# Side-chain swaps in a minibinder against a glycosyltransferase 2-like protein

The target was a glycosyltransferase 2-like domain-containing protein from Burkholderiales.

Target sequence: MLVTIVVLNYNYEKFVGEAIDSALAQTYPTLEVVVVDNGSTDRSLAVIARFAERVRVVRVPTNIGQGQGYNRGFEAARGDWIVWLDADDVLDADAISTCIELAKATTAKVQFPLRCIDQDGRPLPGTVPYLRHQGDVLPLIRLFGHYGGPPGSGNLYRRSAIQPYFPVDPG

Starting binder sequence: MELILTEKEIDDIVSIFIDLYPEIFKALFGNKEELREYLLKNPDAQKDFSLIFNEALKSGRVKKSDDGEFYVVNR

Backbone model:
Amino acid sequence: MLVTIVVLNYNYEKFVGEAIDSALAQTYPTLEVVVVDNGSTDRSLAVIARFAERVRVVRVPTNIGQGQGYNRGFEAARGDWIVWLDADDVLDADAISTCIELAKATTAKVQFPLRCIDQDGRPLPGTVPYLRHQGDVLPLIRLFGHYGGPPGSGNLYRRSAIQPYFPVDPG
Amino acid sequence: MELILTEKEIDDIVSIFIDLYPEIFKALFGNKEELREYLLKNPDAQKDFSLIFNEALKSGRVKKSDDGEFYVVNR
Repeated sequence: MLVTIVVLNYNYEKFVGEAIDSALAQTYPTLEVVVVDNGSTDRSLAVIARFAERVRVVRVPTNIGQGQGYNRGFEAARGDWIVWLDADDVLDADAISTCIELAKATTAKVQFPLRCIDQDGRPLPGTVPYLRHQGDVLPLIRLFGHYGGPPGSGNLYRRSAIQPYFPVDPG
Repeated sequence: MELILTEKEIDDIVSIFIDLYPEIFKALFGNKEELREYLLKNPDAQKDFSLIFNEALKSGRVKKSDDGEFYVVNR
């Protein structure tokens, strides 16, 4: 099964290289990495260009919201499973292989451990085991606060399960 | 360290990047003039693109002709 990791970048020149490296360093062998640049004005484009041999790139010419990045990443993704990775986040090397091993034929999503935050971006104590249930994405959206689409890092989604919800509100 | 490239060096790097990675070039920059201006205005970006160019030379994906022009080699 092919997994697409969509790296979402806007003006994170100092971090996006590490995010892409972590996506490319996965132990799971059947990957593609798609980098979506949401209209960056910093040095991001040059950093992303260093990965030209190993990634696909989509650029949104003007930042009109986070949801547009999710929509363009979804459109570009070829995998049976999709992960969104924010450019300031890093995946553990076994993140994808661990999640794929847990997936069943009916699994809509697999959640791996997240830093829990409130609607203002402040850390909440501990992990939230209840939010690890398959198909239950709504509490994660509320915990991450003001996302305009699916939660970011920490979730592996089956493409067919999330397709009816796309396109999400672009902004 | 300042990585100050001549305009000729920038033009060579731009032309080779376009030939190596036309889809990513189109996605990130759109046209040759935009990439060229991006590099002229951003010395740190010149370092990133110099790395790309030098790695392509080192791997043999790019070679220099007898006329001194760089070109991409199909492998």

Every structure and binding outcome here came from computation rather than experiment.

## Tyrosine 21 to methionine, phenylalanine 29 to tyrosine

In our computational screen, these swaps were predicted to weaken binding greatly relative to the starting design, the first baseline. The binder's Tyr21 had rested against target Ala52 and Glu53, and its Phe29 against target Leu45. The mutant could not be placed reliably, so its contacts offered no explanation.

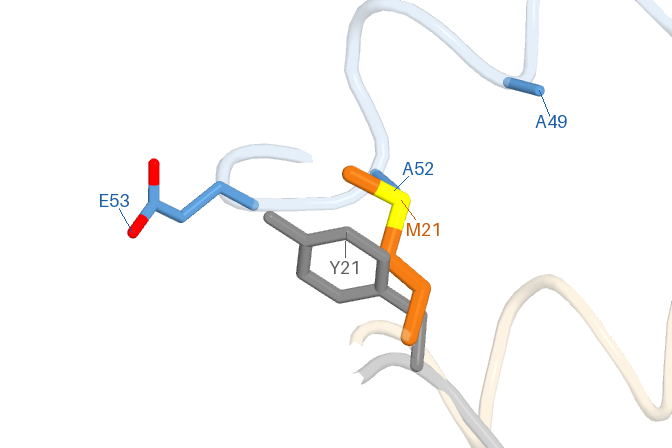
Tyrosine 21 to methionine, overlaid on the earlier pose, with the old side chain gray, the new one orange, and target Ala49, Ala52 and Glu53 blue. In every panel, a dashed line is a polar contact in that particular model; the description keeps to bonds found in a majority of the models.

## Leucine 28 to threonine, aspartate 48 to leucine

After these swaps, the binder was predicted to hold the target far more loosely than the baseline did. Leu28 had covered target Ile48, Ala49 and Val57, while Asp48 had formed salt bridges with target Arg43 and Arg50. No dependable pose emerged; losing either the nonpolar cover or the charge could have been responsible.

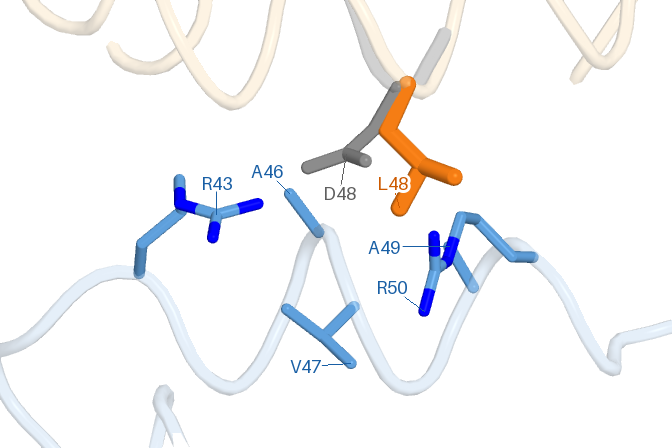
Aspartate 48 to leucine, overlaid on the earlier pose beside target Arg43, Ala46 and Arg50.

## Serine 50 to glutamate, leucine 51 to glutamate

Carrying both glutamates, the binder formed a stronger predicted interaction than the baseline did. Neither original residue had touched the target steadily. Glu50 still did not, but Glu51 made a salt bridge with target Arg50. A second carboxylate at that arginine was the likelier source of the gain, although the swaps were not separated. This mutant became the baseline.

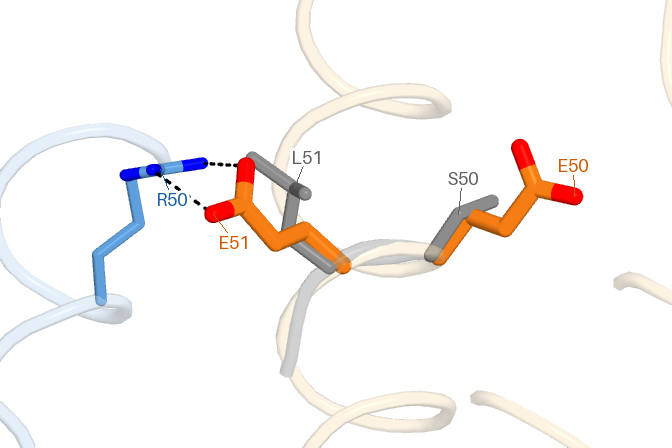
Leucine 51 to glutamate and serine 50 to glutamate, with target Arg50.

## Isoleucine 52 to serine, arginine 61 to methionine

Predicted affinity for this mutant fell steeply. The binder's Ile52 had lain against target Ala49 and Arg50, whereas the small, polar serine only grazed Arg50. Uncharged Met61 lost the salt bridge to target Glu53. Among other shifts, binder Asp48 let go of target Arg50, suggesting that the isoleucine had helped position that arginine.

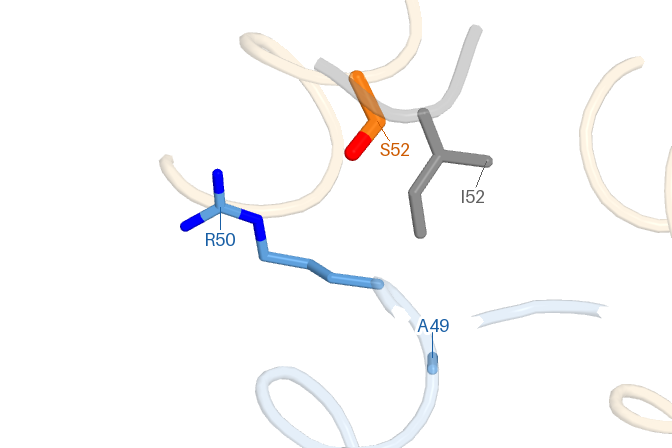
Isoleucine 52 to serine, with target Ala49 and Arg50.

## Phenylalanine 29 to aspartate, phenylalanine 49 to leucine

Replacing these two rings was predicted to weaken binding severely. The binder's Phe29 had met target Leu45, and its Phe49 had covered target Ala46 and Ala49. The mutant had no trustworthy pose. A carboxylate plausibly made a poor neighbour for the target's leucine, and Leu49 may have covered the alanines less fully.

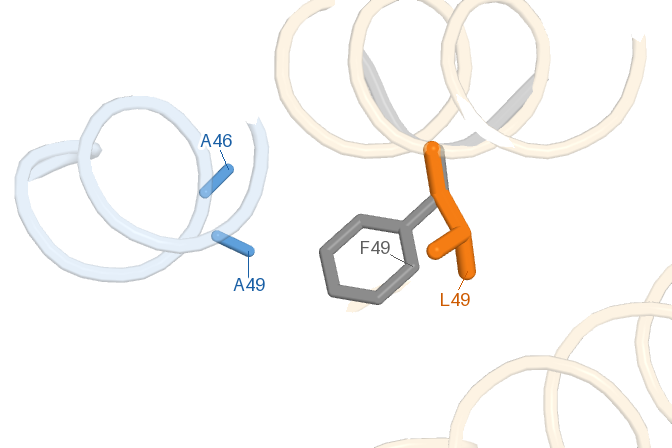
Phenylalanine 49 to leucine, overlaid on the earlier pose beside target Ala46 and Ala49.

## Isoleucine 24 to tyrosine, aspartate 48 to lysine

After these swaps, the binder was expected to grip far more loosely than the baseline. Ile24 had contacted target Ala52, Arg56 and Val57, and Asp48 had paired with target Arg43 and Arg50. With the mutant's placement uncertain, crowding by tyrosine and repulsion between lysine and the arginines both remained possible causes.

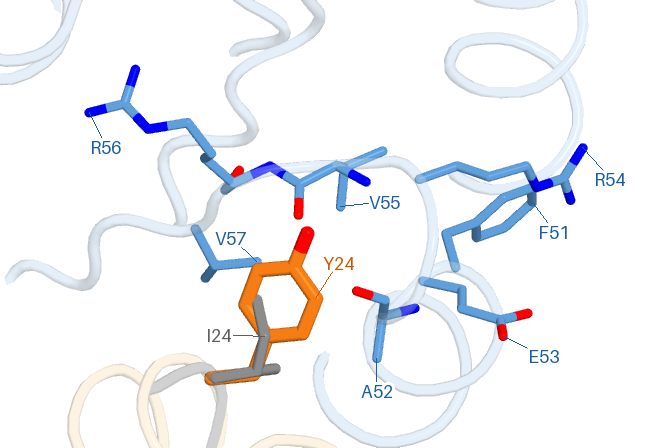
Isoleucine 24 to tyrosine, overlaid on the earlier pose beside target Ala52, Arg56 and Val57.

## Isoleucine 24 to methionine, glycine 30 to lysine

Carrying Met24 and Lys30, the binder formed a stronger modelled interaction than the baseline did. Met24 kept target Ala52 and Val57 and exchanged Arg56 for Ala49, while binder Leu28 shifted from target Ile48 to Leu45. A flexible, unbranched chain may have fitted this nonpolar patch better. Lys30, like the glycine, made no lasting contact, but could have acted indirectly. Both swaps were carried forward.

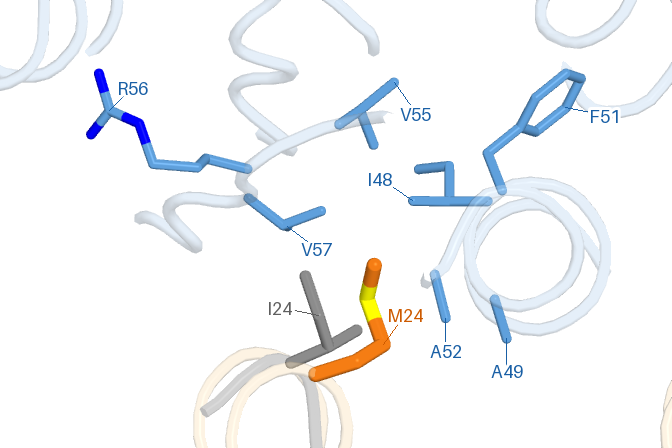
Isoleucine 24 to methionine, with target Ala49, Ala52, Arg56 and Val57.

## Tyrosine 38 to tryptophan, alanine 45 to tyrosine

Predicted affinity for this mutant dropped sharply. The binder's Tyr38 had hydrogen-bonded to the backbone of target Asp42 and Ala46, and its Ala45 had just brushed target Arg43 and Ala46. No reliable pose was found. Tryptophan lacks tyrosine's hydroxyl, and both swaps added bulk where room may have been scarce.

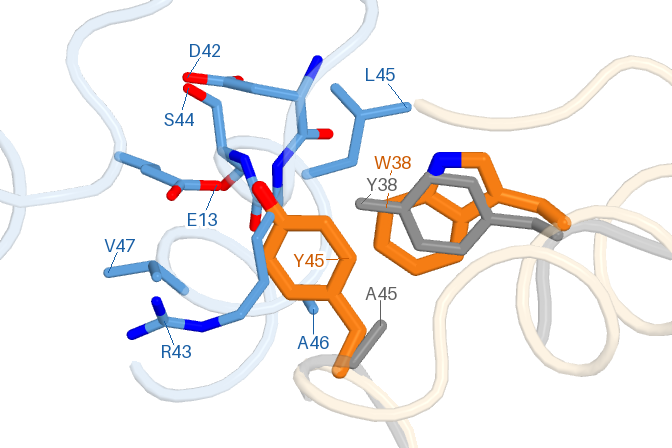
Tyrosine 38 to tryptophan and alanine 45 to tyrosine, overlaid on the earlier pose beside target Asp42, Arg43, Leu45 and Ala46.

## Phenylalanine 49 to valine, glutamate 51 to methionine

In the screen, this pair was predicted to weaken binding greatly. The binder's Phe49 had spanned target Ala46 and Ala49, and its Glu51 had leaned on target Arg50. The new contacts could not be established, but valine may have been too short, and methionine offered the arginine no opposite charge.

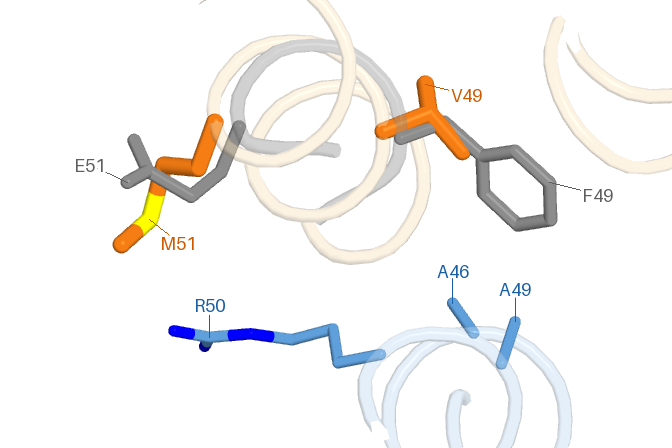
Phenylalanine 49 to valine and glutamate 51 to methionine, overlaid on the earlier pose beside target Ala46, Ala49 and Arg50.

## Tyrosine 21 to phenylalanine, leucine 28 to alanine

After these swaps, the binder was predicted to hold on more loosely than the baseline. Phe21 stayed against target Ala52 and Glu53 but, lacking a hydroxyl, lost the hydrogen bond to Glu53. Ala28 kept target Leu45 and a backbone hydrogen bond to target Arg59, yet no longer reached Ala49 or Val57. Either loss could have mattered.

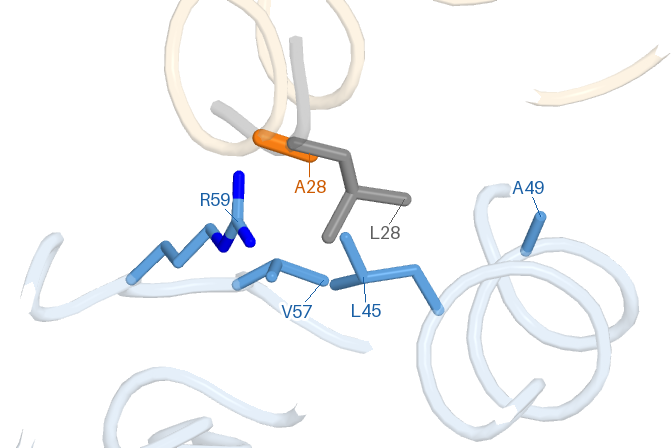
Leucine 28 to alanine, with target Leu45, Ala49, Val57 and Arg59.

## Phenylalanine 17 to glutamate, phenylalanine 29 to tyrosine

Carrying Glu17 and Tyr29, the binder formed a far weaker predicted interaction than the baseline did. The two phenylalanines had touched target Ala49 and Leu45, respectively. The mutant's pose was uncertain, but both swaps probably brought polar groups to a surface that could not repay their loss of water.

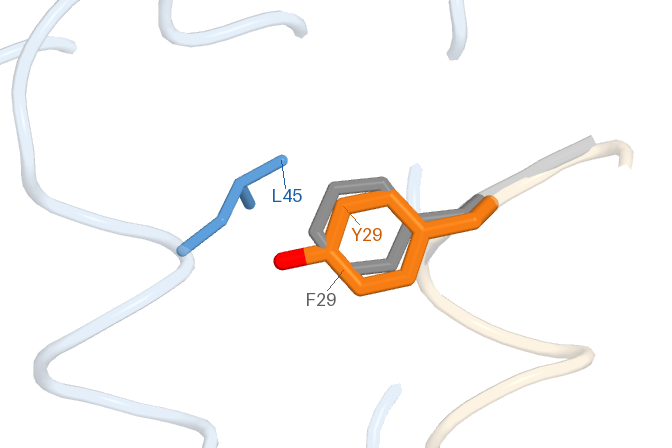
Phenylalanine 29 to tyrosine, with target Leu45.

## Asparagine 42 to isoleucine, arginine 61 to lysine

Predicted affinity for this mutant went up. The binder's Asn42 had made no steady contact, whereas Ile42 settled against target Asp42 and Arg43, presumably along their carbon portions. Lys61 preserved the salt bridge to target Glu53. Binder Tyr38 also gained hydrogen bonds to the backbone of target Arg43 and Leu45, suggesting closer seating at the start of the target helix. The pair joined the baseline.

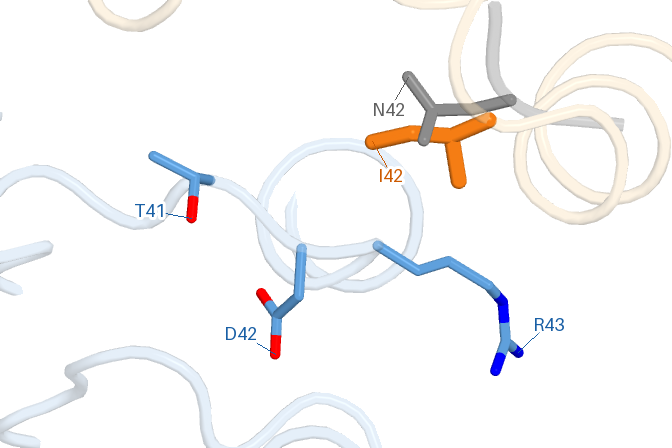
Asparagine 42 to isoleucine, with target Thr41, Asp42 and Arg43.

## Leucine 28 to isoleucine, isoleucine 42 to asparagine

These swaps were predicted to weaken binding. Ile28 kept target Leu45 and the backbone bond to Arg59 but lost Ala49, and the restored asparagine gave up target Asp42 and Arg43. Binder Met24 also slipped off target Ala49, and binder Phe29 off target Leu45, so the disturbance apparently spread beyond the swapped sites.

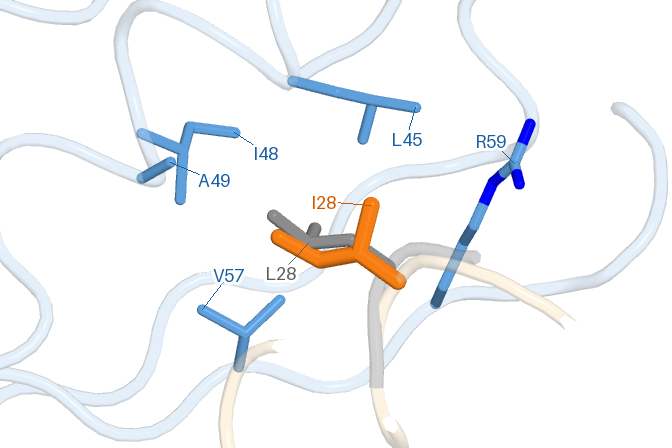
Leucine 28 to isoleucine, with target Leu45, Ala49 and Arg59.

## Leucine 28 to tryptophan, aspartate 48 to glutamate

After these swaps, the modelled binder held on far more loosely than the baseline. Trp28 added contacts with target Ile48, Val57 and Arg59, and Glu48 kept the salt bridges while reaching target Val47. Binder Ala27 lost target Val57, however, and binder Tyr38 its bond to target Arg43. The larger side chains may have displaced their neighbours, but the contacts did not explain so large a decline.

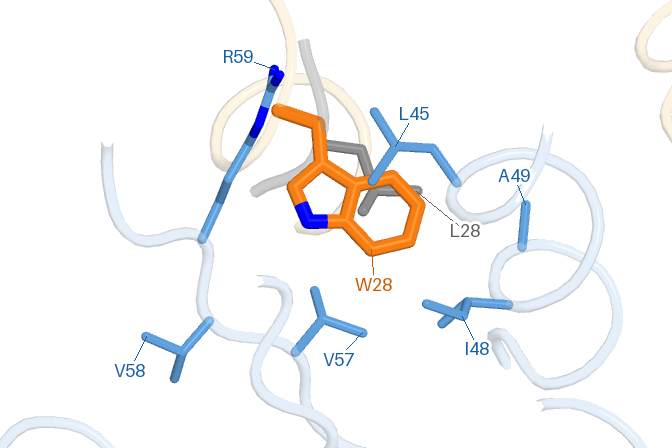
Leucine 28 to tryptophan, with target Leu45, Ile48, Val57 and Arg59.

## Leucine 28 to methionine, alanine 45 to glutamate

Carrying Met28 and Glu45, the binder formed a much weaker computed interaction than the baseline did. Leu28 had rested on target Leu45 and Ala49, while binder Ala45 had skimmed target Arg43 and Ala46. No credible pose resulted. Like tyrosine earlier, glutamate may have been too large for position 45, though methionine could also have contributed.

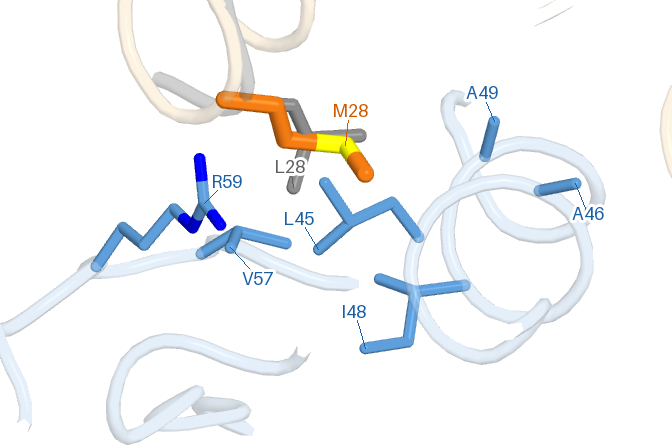
Leucine 28 to methionine, overlaid on the earlier pose beside target Leu45, Ala49 and Arg59.

## Leucine 28 to isoleucine, tyrosine 38 to methionine

Predicted affinity for this mutant went down. Tyr38 had hydrogen-bonded to the backbone of target Asp42, Arg43, Leu45 and Ala46; methionine, with no hydroxyl, merely lay against Ala46. Ile28 traded target Ala49 for Val57. A new salt bridge between binder Glu34 and target Arg59 apparently did not compensate.

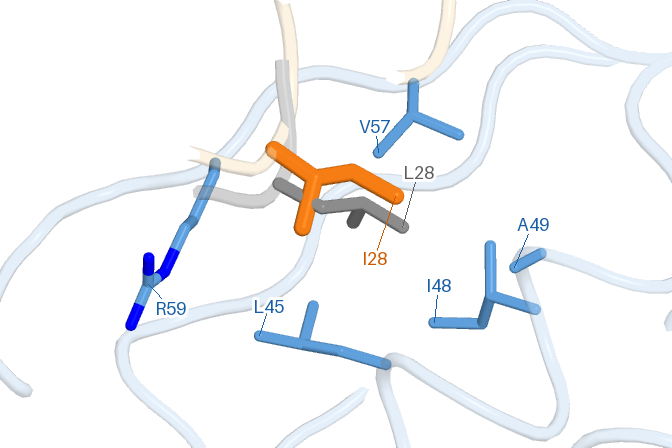
Leucine 28 to isoleucine, with target Leu45, Ala49, Val57 and Arg59.

## Glutamate 34 to aspartate, isoleucine 42 to lysine

In the screen, these swaps were predicted to leave binding about unchanged. The shorter Asp34 lost a marginal contact with target Arg59. Lys42 left target Arg43 but stayed against target Asp42 and hydrogen-bonded to the backbone of target Thr41, perhaps an even exchange. The baseline was retained.

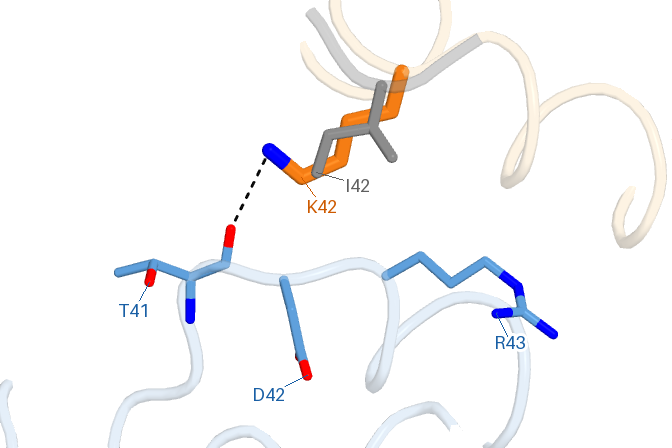
Isoleucine 42 to lysine, with target Thr41, Asp42 and Arg43.

## The resulting design and the target's preferences

The best design carried Met24, Lys30, Ile42, Glu50, Glu51 and Lys61. It was predicted to bind far better than the starting design, with a confidently modelled interface.

Final binder sequence: MELILTEKEIDDIVSIFIDLYPEMFKALFKNKEELREYLLKIPDAQKDFEEIFNEALKSGKVKKSDDGEFYVVNR

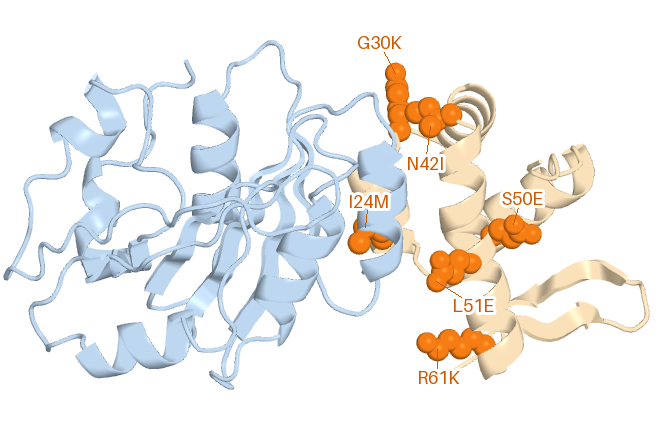
The whole final complex, with the target pale blue, the binder pale orange, and side chains that differ from the start as orange spheres.

Because every mutant paired two swaps, preferences at single positions remained inferences. The predictions favored nonpolar cover over target Leu45, Ala46, Ala49, Ala52 and Val57. The binder supplied it with phenylalanines at 17, 29 and 49, a flexible Met24, a small Ala27, and aliphatic Leu28 and Ile52. Leu28 also bonded through its backbone to target Arg59, and every mutant that replaced it fared worse.

Around that patch, the predictions favored complementary polar groups: binder Asp48 facing target Arg43 and Arg50, binder Glu51 sharing Arg50, and a positive residue at 61 facing target Glu53. Tyrosines suited binder positions 21 and 38, bonding to target Glu53 and the backbone at the start of the target helix, respectively. Binder position 42 accepted isoleucine or lysine against target Asp42.

The predictions disfavored mutants that put polar groups on the nonpolar patch, removed the tyrosine hydroxyls, shrank binder Phe49 or Ile52, or neutralized or reversed the paired charges. They also disfavored those with aromatic bulk at binder positions 24 or 28, a large residue at 45, or a longer acid at 48, even when the added atoms touched more of the target.